# Reading an antibody interface with ABRACL

The starting design is an antibody Fv modelled against the Costars family protein ABRACL from Xenopus laevis.

Target sequence: MNVDHEVNLLVGEIRRLGSKGNDGKFSVKFGVLFSDDKCANLFEALVGTLKAAKKRKIITYQGELLLQGVHDNVDIVLLQD

Starting design: VH: QVQLVQSGAEVKKPGSSVKVSCKASGYTSDDDIFSWVRQAPGQGLEWMGRIIDILDLINYAQKFQGRVTITADKSTSTAYMELSSLRSEDTAVYYCARDEITGRFSLIMAYWGQGTTVTVSS VL: QSVLTQPPSASGTPGQRVTISCSGSSSNIGRNFVNWYQQLPGTAPKLLIYDNKKRHRGVPDRFSGSKSGTSASLAISGLQSEDEADYYCAAYDSSLSAEVFGGGIKLTVL

The two are predicted to dock like this:
């Protein structure tokens, strides 16, 4: 199933584009993921992949709906080390 | 299938206000997202603002901040745009558009009303 | 005065391929998707292309869009007389928190 594969890719992209905070967790702004050319090619529907990863408790972010531009500054936090 | 029908043409004096309505029909989504765009005679398109009902958000272009009010009535699928302190420069065709959220979670002005001509003259 | 820059006009003959350009900045086209609107004379605008290259419902496949850096292009192949219209590029601008349009380009089919 492509969702499992895309969630695994997402973890790698968060580490590539994000930075490690004081709590030891990687995070990246939604706008950075959304605008990245590599992510645009890897994910059929990035926000769908983000929702699946959040439901599986692999990542967290505030809110239920992320829209281009509107939510650029929302932090996507990787919950695995 | 999706139709947006706007209220009729208006002639206004400087200093007054105008309120334009936009009723959507044939639509099945619960997301009431509307943009307002105007076009002065012989000029290009100018975005005025958008209401994103599901997020409780209204954004206005800076140029119209303080003069424009955008509202929506979910029970009638109708959006409203009110522009106050009218000037001759506000003479334009005013369009409503129904925004849709794409599969990439961007907003697009997918369907447009027929336009409402507002003429401001003394 | 438009935030996005388009040439004022373009022309072509039936059957030709025409490319219409749009130039922006890092706050709009550089980070956000580009949409294209067609406005036939005396009518409301109509969405043609969204999310840089996707065609809206009912738009013929002779219309295509692309984006590179802070610039975007709309291509029309097999040009027809009915394609005579004004064409607008649009994108969200993150610094303005607003949708922005190009000035529009008048396409004449000769």
């Amino acid at each position: 199933m492509n969702v499992d594969h895309e969630v695994n890719l997402l973890v790698g992209e968060i580490r590539r584009l994000g930075s490690k905070g004081n709590d030891g967790k990687f995070s990246v702004k939604f706008g950075v993921l959304f605008s990245d050319d590599k992510c645009a090619n890897l994910f059929e529907a990035l926000v769908g992949t983000l929702k699946a990863a959040k439901k599986r408790k692999i990542i967290t972010y505030q809110g239920e709906l992320l829209l281009q531009g509107v939510h650029d500054n929302v932090d996507i936090v990787l919950l695995q080390d | 299938q999706v139709q947006l029908v706007q209220s009729g043409a208006e002639v206004k004096k400087p200093g007054s206000s105008v309120k334009v309505s936009c009723k959507a029909s044939g639509y099945t989504s619960d997301d009431d997202i509307f943009s307002w765009v105007r076009q002065a005679p012989g000029q290009g398109l100018e975005w005025m603002g958008r209401i994103i009902d599901i997020l409780d958000l209204i954004n206005y272009a800076q140029k119209f901040q303080g003069r424009v009010t955008i509202t929506a009535d979910k029970s009638t699928s109708t959006a409203y745009m009110e522009l106050s302190s009218l000037r001759s420069e506000d003479t334009a065709v005013y369009y409503c558009a129904r925004d849709e959220i794409t599969g990439r979670f961007s907003l697009i002005m997918a369907y447009w009303g027929q336009g409402t001509t507002v003429t401001v003259s003394s | 005065q438009s935030v996005l820059t388009q040439p004022p006009s373009a022309s072509g003959t039936p059957g030709q391929r025409v490319t219409i350009s749009c130039s922006g900045s890092s706050s709009n086209i550089g980070r956000n998707f580009v949409n294209w609107y067609q406005q036939l004379p005396g009518t409301a605008p109509k969405l043609l292309i969204y999310d840089n290259k996707k065609r809206h419902r009912g738009v013929p496949d002779r219309f295509s869009g692309s984006k590179s850096g802070t610039s975007a292009s709309l291509a029309i192949s097999g040009l027809q007389s009915e394609d005579e219209a004004d064409y607008y590029c649009a994108a969200y601008d993150s610094s303005l928190s607003a949708e922005v349009f190009g000035g529009g380009i008048k396409l004449t089919v000769l």

Binder residues carry a VH or VL label, and unlabelled residues belong to the target. Numbering runs sequentially along each chain.

VH Leu55 in CDR-H2 rests on Leu65. In CDR-H3, VH Ile101 and VH Leu107 meet Leu67, while VH Phe105 touches Val47 and forms a backbone-to-backbone hydrogen bond with Gln68. CDR-L1 reaches Phe34 and Gln68, and CDR-L3 reaches Gly69 and Asp72.

All structures and binding outcomes here are computed, not measured. Each candidate mutates the baseline, the best design so far, and only improvements carry forward.

## 1. VL Asn32Ala

VL Asn32 in CDR-L1 hydrogen-bonds to Gln68. What does alanine here do to binding?

Result: Nothing notable; predicted binding holds steady. Alanine hardly reaches Gln68, but VL Tyr92 gains a hydrogen bond to the Gly69 backbone, which may compensate.

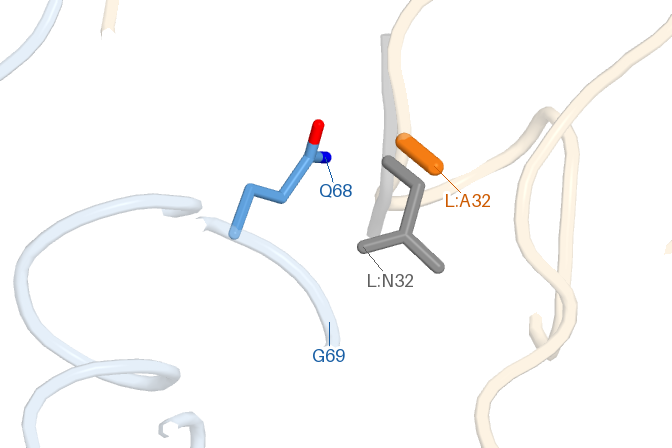
VL Asn32Ala beside Gln68 and Gly69, with the old side chain gray, the new one orange and target residues blue. Dashes in these pictures mark polar contacts in a single prediction; the text goes by what most predictions agree on, which may be fewer bonds.

## 2. VL Phe33Leu

VL Phe33 in CDR-L1 lies against Phe34 and Gln68. With leucine instead, would the binder hold on more firmly?

Result: No, it is predicted to hold about as firmly. Leucine keeps both contacts, suggesting that an aromatic ring is unnecessary here.

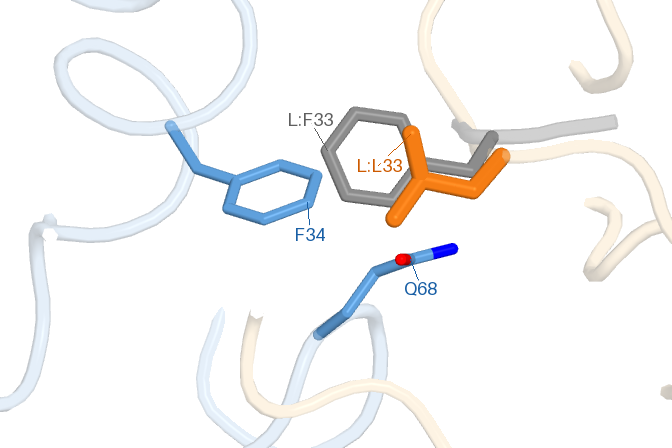
VL Phe33Leu beside Phe34 and Gln68.

## 3. VH Ile52Phe and VL Asn32Ser

VH Ile52 in CDR-H2 grazes Val70, and VL Asn32 hydrogen-bonds to Gln68. Should these mutations go into affinity maturation?

Result: They are optional; computed binding seems unaffected. Phenylalanine reaches Leu65 and Leu67, and serine preserves the hydrogen bond. The extra packing brings no evident benefit.

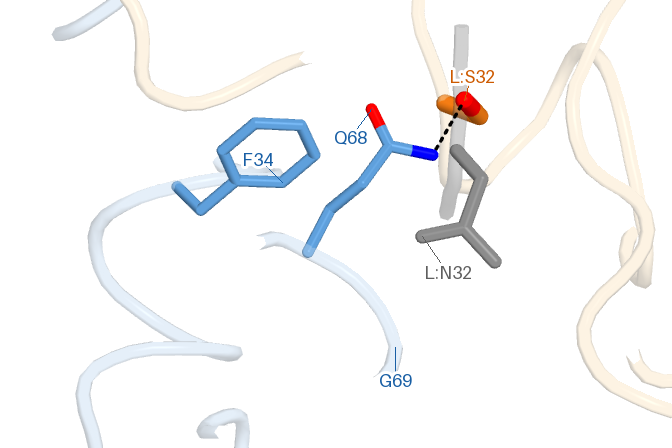
VL Asn32Ser beside Phe34, Gln68 and Gly69.

## 4. VH Phe105Val and VL Ser94His

VH Phe105 touches Val47 and pairs with the Gln68 backbone, while VL Ser94 in CDR-L3 hydrogen-bonds to Asp72. Is this candidate an upgrade?

Result: No, it is a predicted sideways move. Valine contacts Phe30, Phe34, Leu46 and Val47, and histidine leans on Asp72. Both hydrogen bonds survive, perhaps explaining the tolerance.

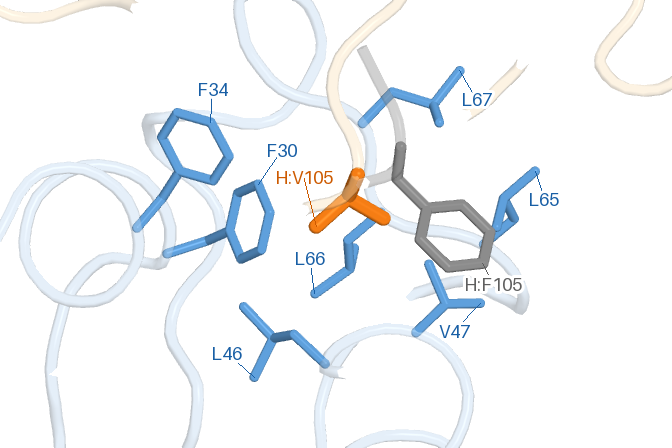
VH Phe105Val among Phe30, Phe34, Leu46 and Val47.

## 5. VH Ile101Ser and VH Phe105Tyr

VH Ile101 sits against Leu67, and VH Phe105 against Val47. If built, would this more polar candidate beat the baseline?

Result: Probably not; it is expected to fall far short. No reliable bound arrangement emerges. Losing hydrophobic packing or burying a hydroxyl could be responsible, but the two mutations cannot be separated.

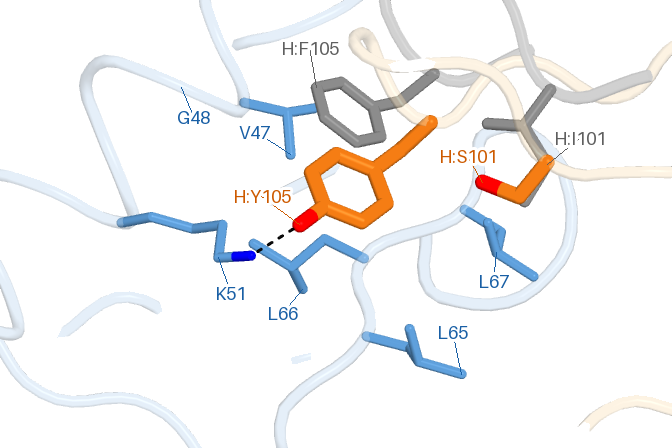
VH Ile101Ser and VH Phe105Tyr near Val47, Leu65, Leu66 and Leu67.

## 6. VH Leu55Val

VH Leu55 rests on Leu65. How does shortening it to valine affect binding?

Result: It weakens predicted binding. The binder's placement becomes uncertain, so contacts offer no explanation. Valine may simply lack the reach to cover Leu65.

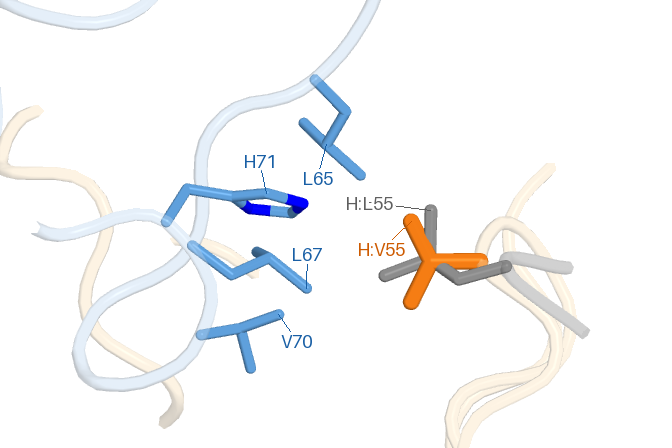
VH Leu55Val near Leu65, Leu67, Val70 and His71.

## 7. VH Arg104Phe and VH Leu107Trp

In CDR-H3, VH Arg104 only brushes Phe34 and Ala40, while VH Leu107 contacts Leu67. Would two aromatic replacements give a firmer hold?

Result: No, the modelled hold is about the same. Phenylalanine meets Ala40 and the stretch from Phe43 to Leu46, while tryptophan retains Leu67 and hydrogen-bonds to Gln68. The contacts do not explain why nothing improves.

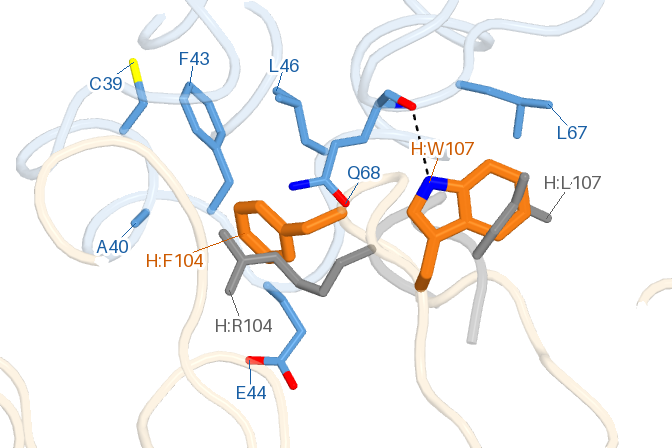
VH Arg104Phe and VH Leu107Trp with Ala40, Phe43, Leu46, Leu67 and Gln68.

## 8. VH Arg104Tyr

VH Arg104 still makes only glancing contact with Phe34 and Ala40. Does tyrosine belong in the maturation round?

Result: Yes; it seems to boost computed binding, and this becomes the baseline. Tyrosine nestles against Phe34, Ala40, Phe43 and Leu46 and hydrogen-bonds to the Cys39 and Ala40 backbones. Its ring probably suits the hydrophobic surface while its hydroxyl, which phenylalanine lacks, satisfies nearby backbone groups.

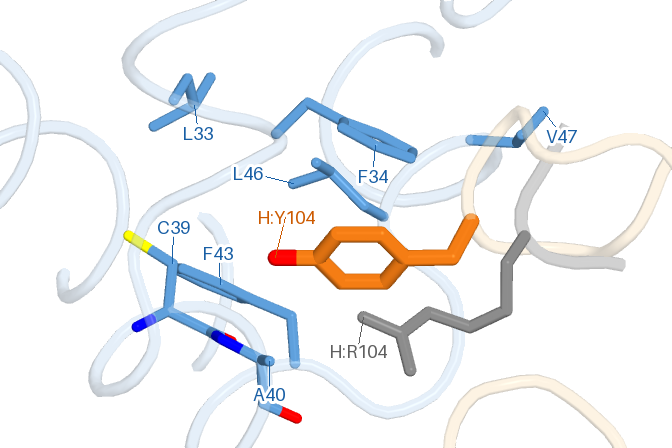
VH Arg104Tyr among Phe34, Cys39, Ala40, Phe43 and Leu46.

## 9. VH Tyr104Arg and VH Phe105Ile

VH Tyr104 occupies the site around Ala40, and VH Phe105 now contacts Phe30, Phe34, Leu46, Val47, Leu50 and Leu66. Is replacing both an upgrade?

Result: No, it is a large predicted downgrade. Arginine forms a salt bridge with Glu44 but gives up most of tyrosine's packing. Isoleucine gains Leu67 but loses Phe34, Leu50 and Leu66. The lost hydrophobic contact plausibly outweighs the new charge pair.

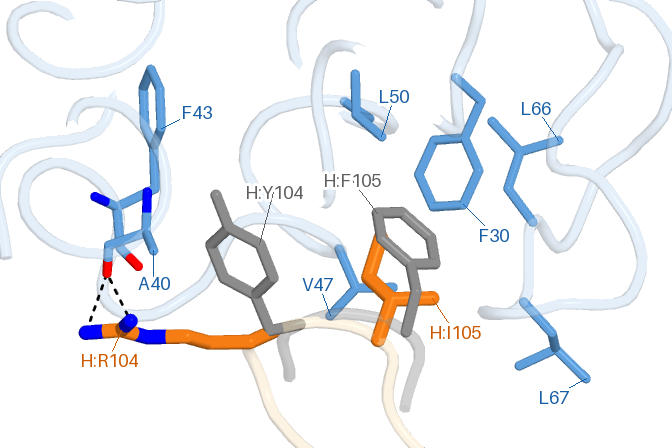
VH Tyr104Arg and VH Phe105Ile with Phe30, Ala40, Phe43, Val47 and Leu67.

## 10. VH Ser106Gln and VL Tyr92Asn

VH Ser106 in CDR-H3 touches Phe34, and VL Tyr92 in CDR-L3 covers Gln68 and Gly69. Would this candidate, once made, outbind the baseline?

Result: Probably not; it is predicted to fall short. Glutamine leaves Phe34 and scarcely meets Gln68, while asparagine hydrogen-bonds to Gln68 but loses Gly69. VH Tyr104 also slips off Phe43, so looser packing is a likely cause.

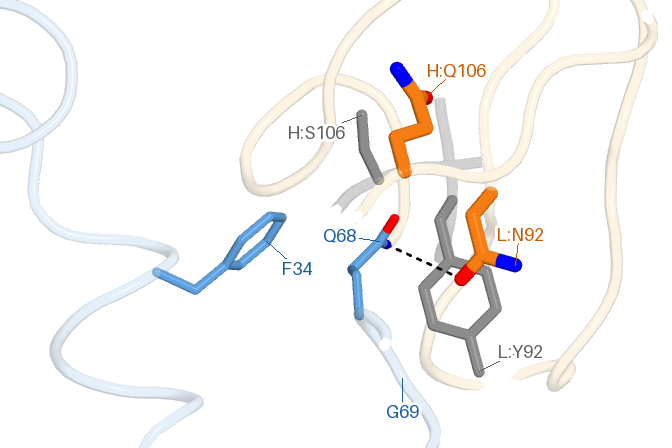
VH Ser106Gln and VL Tyr92Asn beside Phe34, Gln68 and Gly69.

## 11. VH Ile52Gly and VL Arg31Thr

VH Ile52 now rests on Leu67, and the backbone of VL Arg31 in CDR-L1 hydrogen-bonds to Ser35. What do these mutations do to binding?

Result: They greatly weaken predicted binding. Glycine makes no lasting contact, and the Ser35 bond disappears. VH Ile54 and VH Leu57 lose their packing too, hinting that CDR-H2 loosens, although either mutation could contribute.

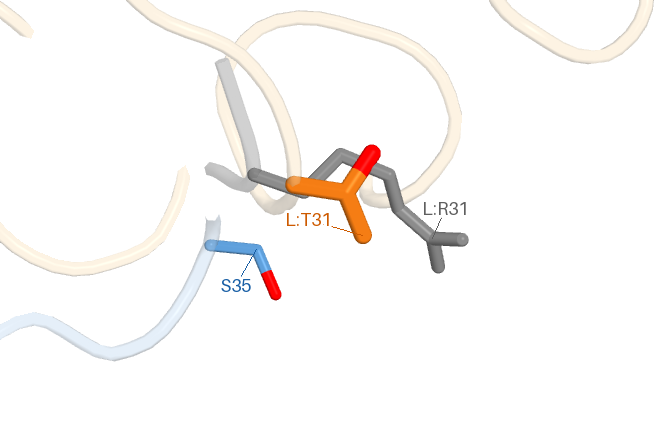
VL Arg31Thr beside Ser35.

## 12. VH Gly103Leu and VH Phe105Asn

VH Gly103 in CDR-H3 makes backbone hydrogen bonds with Leu46 and Val47, and VH Phe105 fills the hydrophobic pocket around Phe30. Would the mutated binder grip more firmly?

Result: Yes, the predicted grip is firmer, and both mutations join the baseline. Leucine keeps the backbone bonds and adds contact with Ala45. Asparagine stays in the pocket and hydrogen-bonds to the Val47 and Leu66 backbones, which may offset the cost of burying a polar group. Neither mutation can be credited alone.

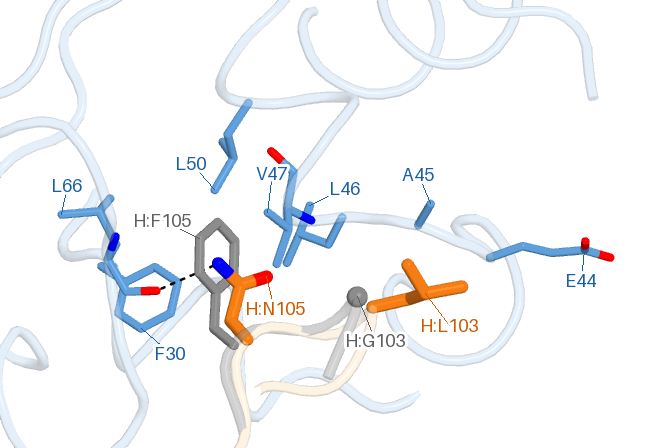
VH Gly103Leu and VH Phe105Asn with Phe30, Ala45, Leu46, Val47 and Leu66.

## 13. VH Ile52Asp and VH Ile54Gln

In CDR-H2, VH Ile52 contacts Leu67 and VH Ile54 skims Leu65. Should this pair enter affinity maturation?

Result: No; it seems to undermine computed binding severely. The binder cannot be placed with confidence. Charged and polar side chains are presumably poor partners for these two target leucines.

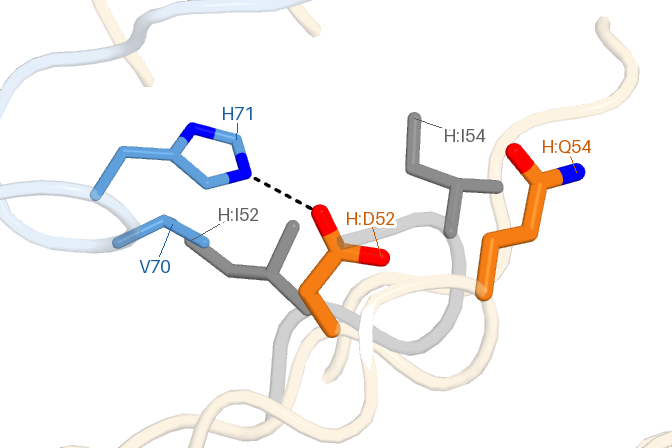
VH Ile52Asp and VH Ile54Gln near Val70 and His71, with the old binder overlaid on the new pose.

## 14. VH Asn105Gly and VH Leu107Ile

VH Asn105 sits in the pocket, bonded to the Val47, Leu66 and Gln68 backbones, while VH Leu107 now hardly reaches Leu67. Is this pair an upgrade?

Result: Yes, it is a predicted upgrade and becomes the baseline. Glycine keeps only the Gln68 backbone bond, and isoleucine settles against Leu67. VH Leu55 regains Leu65, and CDR-L1 bonds again to Ser35 and Gln68. Glycine's flexibility, isoleucine's shape or both may help the binder seat better.

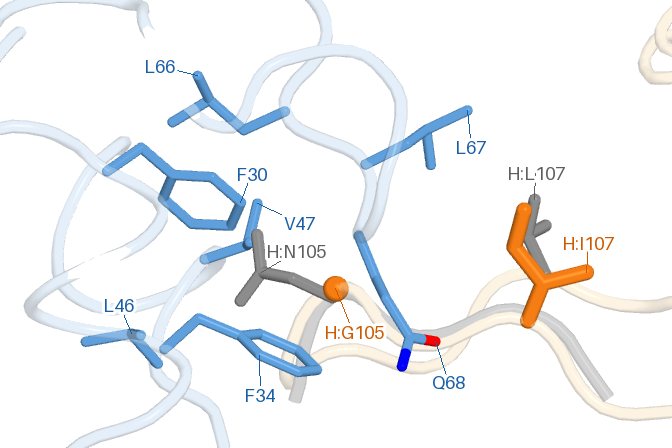
VH Asn105Gly and VH Leu107Ile with Phe30, Val47, Leu66, Leu67 and Gln68.

## 15. VL Lys54Tyr

VL Lys54 in CDR-L2 forms a salt bridge with Glu44 and hydrogen-bonds to its backbone. If built, would the tyrosine candidate beat the baseline?

Result: Probably not; they are expected to be even. Tyrosine only grazes Phe43 and Glu44. A new hydrogen bond from VL Lys53 to Asn41 and a salt bridge from VL Lys67 to Asp37 may cover the loss.

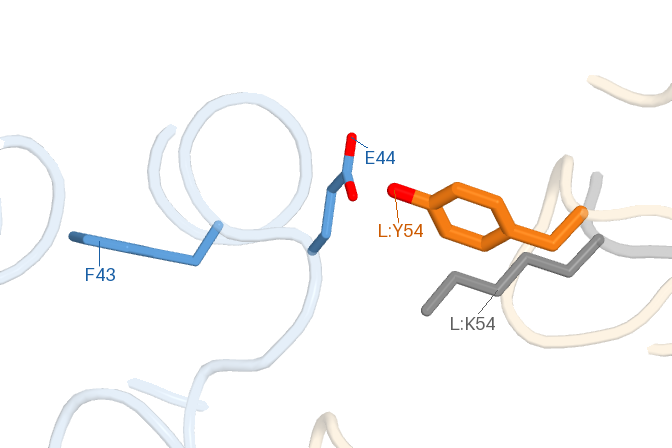
VL Lys54Tyr beside Phe43 and Glu44.

## 16. VH Tyr104Arg

VH Tyr104 lies against Phe34, Ala40, Phe43, Ala45 and Leu46 and bonds to the Cys39 and Ala40 backbones. Would restoring arginine alone tighten the hold?

Result: No, the modelled hold is less firm. Arginine still hydrogen-bonds to the target's backbone but packs against neither Phe34 nor Phe43. Hydrogen bonds apparently cannot replace the ring's fit.

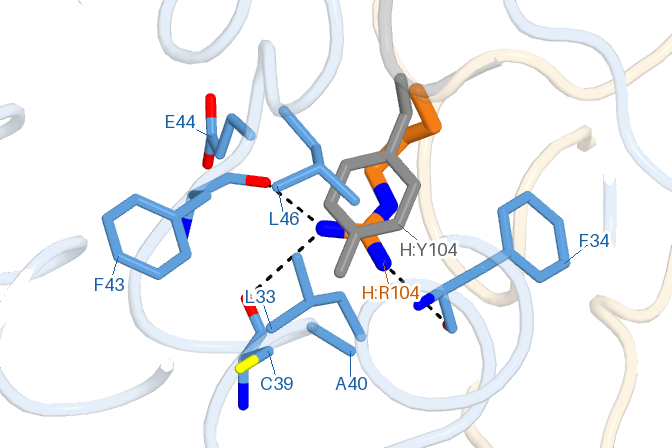
VH Tyr104Arg among Phe34, Cys39, Ala40, Phe43 and Glu44.

## 17. VH Gly105Ile

VH Gly105 contacts the target only through its backbone bond with Gln68. What does isoleucine do to binding?

Result: It sharply weakens predicted binding. Isoleucine keeps that bond and adds packing on Phe30, Leu46, Val47 and Leu67, while VL Arg31 loses its bond to Ser35. These contacts do not explain so large a drop. Strain in this version of the loop is possible, since earlier versions accommodate phenylalanine, valine and asparagine.

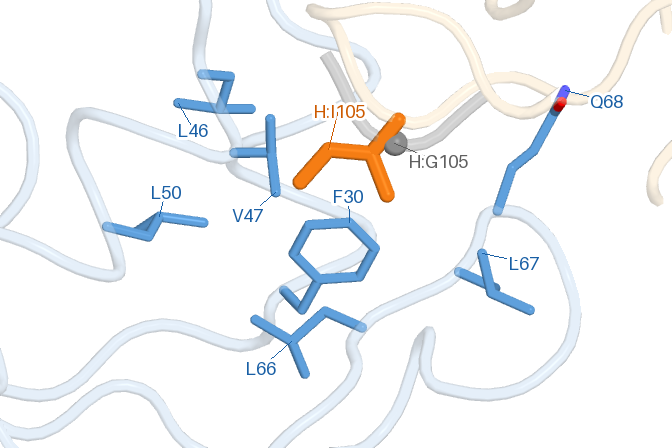
VH Gly105Ile among Phe30, Leu46, Val47, Leu67 and Gln68.

## What this target wants from a binder

Candidate 14 is the best design overall, with far better predicted binding than the start and a confidently modelled interface. It carries VH Gly103Leu, VH Arg104Tyr, VH Phe105Gly and VH Leu107Ile, all in CDR-H3.

Final design: VH: QVQLVQSGAEVKKPGSSVKVSCKASGYTSDDDIFSWVRQAPGQGLEWMGRIIDILDLINYAQKFQGRVTITADKSTSTAYMELSSLRSEDTAVYYCARDEITLYGSIIMAYWGQGTTVTVSS VL: QSVLTQPPSASGTPGQRVTISCSGSSSNIGRNFVNWYQQLPGTAPKLLIYDNKKRHRGVPDRFSGSKSGTSASLAISGLQSEDEADYYCAAYDSSLSAEVFGGGIKLTVL

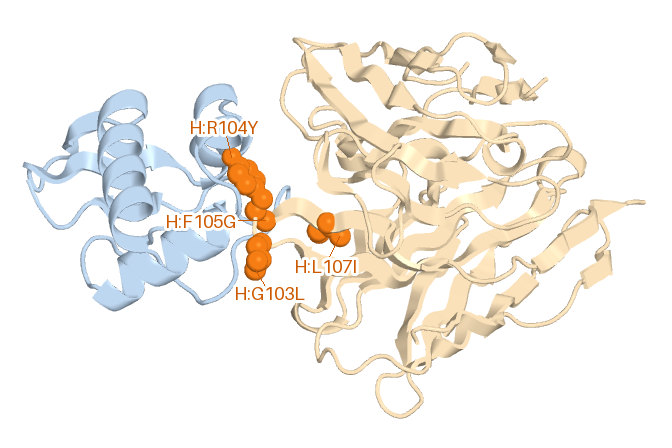
The final complex, with the target pale blue, the binder pale orange and side chains that differ from the start as orange spheres.

The predictions favor a CDR-H3 that combines hydrophobic packing with hydrogen bonds to the target's backbone. The clearest preference is tyrosine at VH 104, which beats arginine in both single-mutation comparisons. Leucine at VH 103 against Ala45, glycine at VH 105 bonded to Gln68, and isoleucine at VH 107 against Leu67 are also favored, though each arrives with a partner mutation.

Around Leu65 and Leu67, the predictions favor keeping leucine at VH 55 and, on evidence from paired mutations, hydrophobic side chains at VH 52 and VH 101. Similar evidence supports the small VH Ser106 and the aromatic VL Tyr92. VL positions 32, 33, 54 and 94 tolerate the replacements tried.

The changes to avoid are arginine at VH 104, isoleucine at VH 105, and shorter or polar replacements facing the target's Leu65 and Leu67.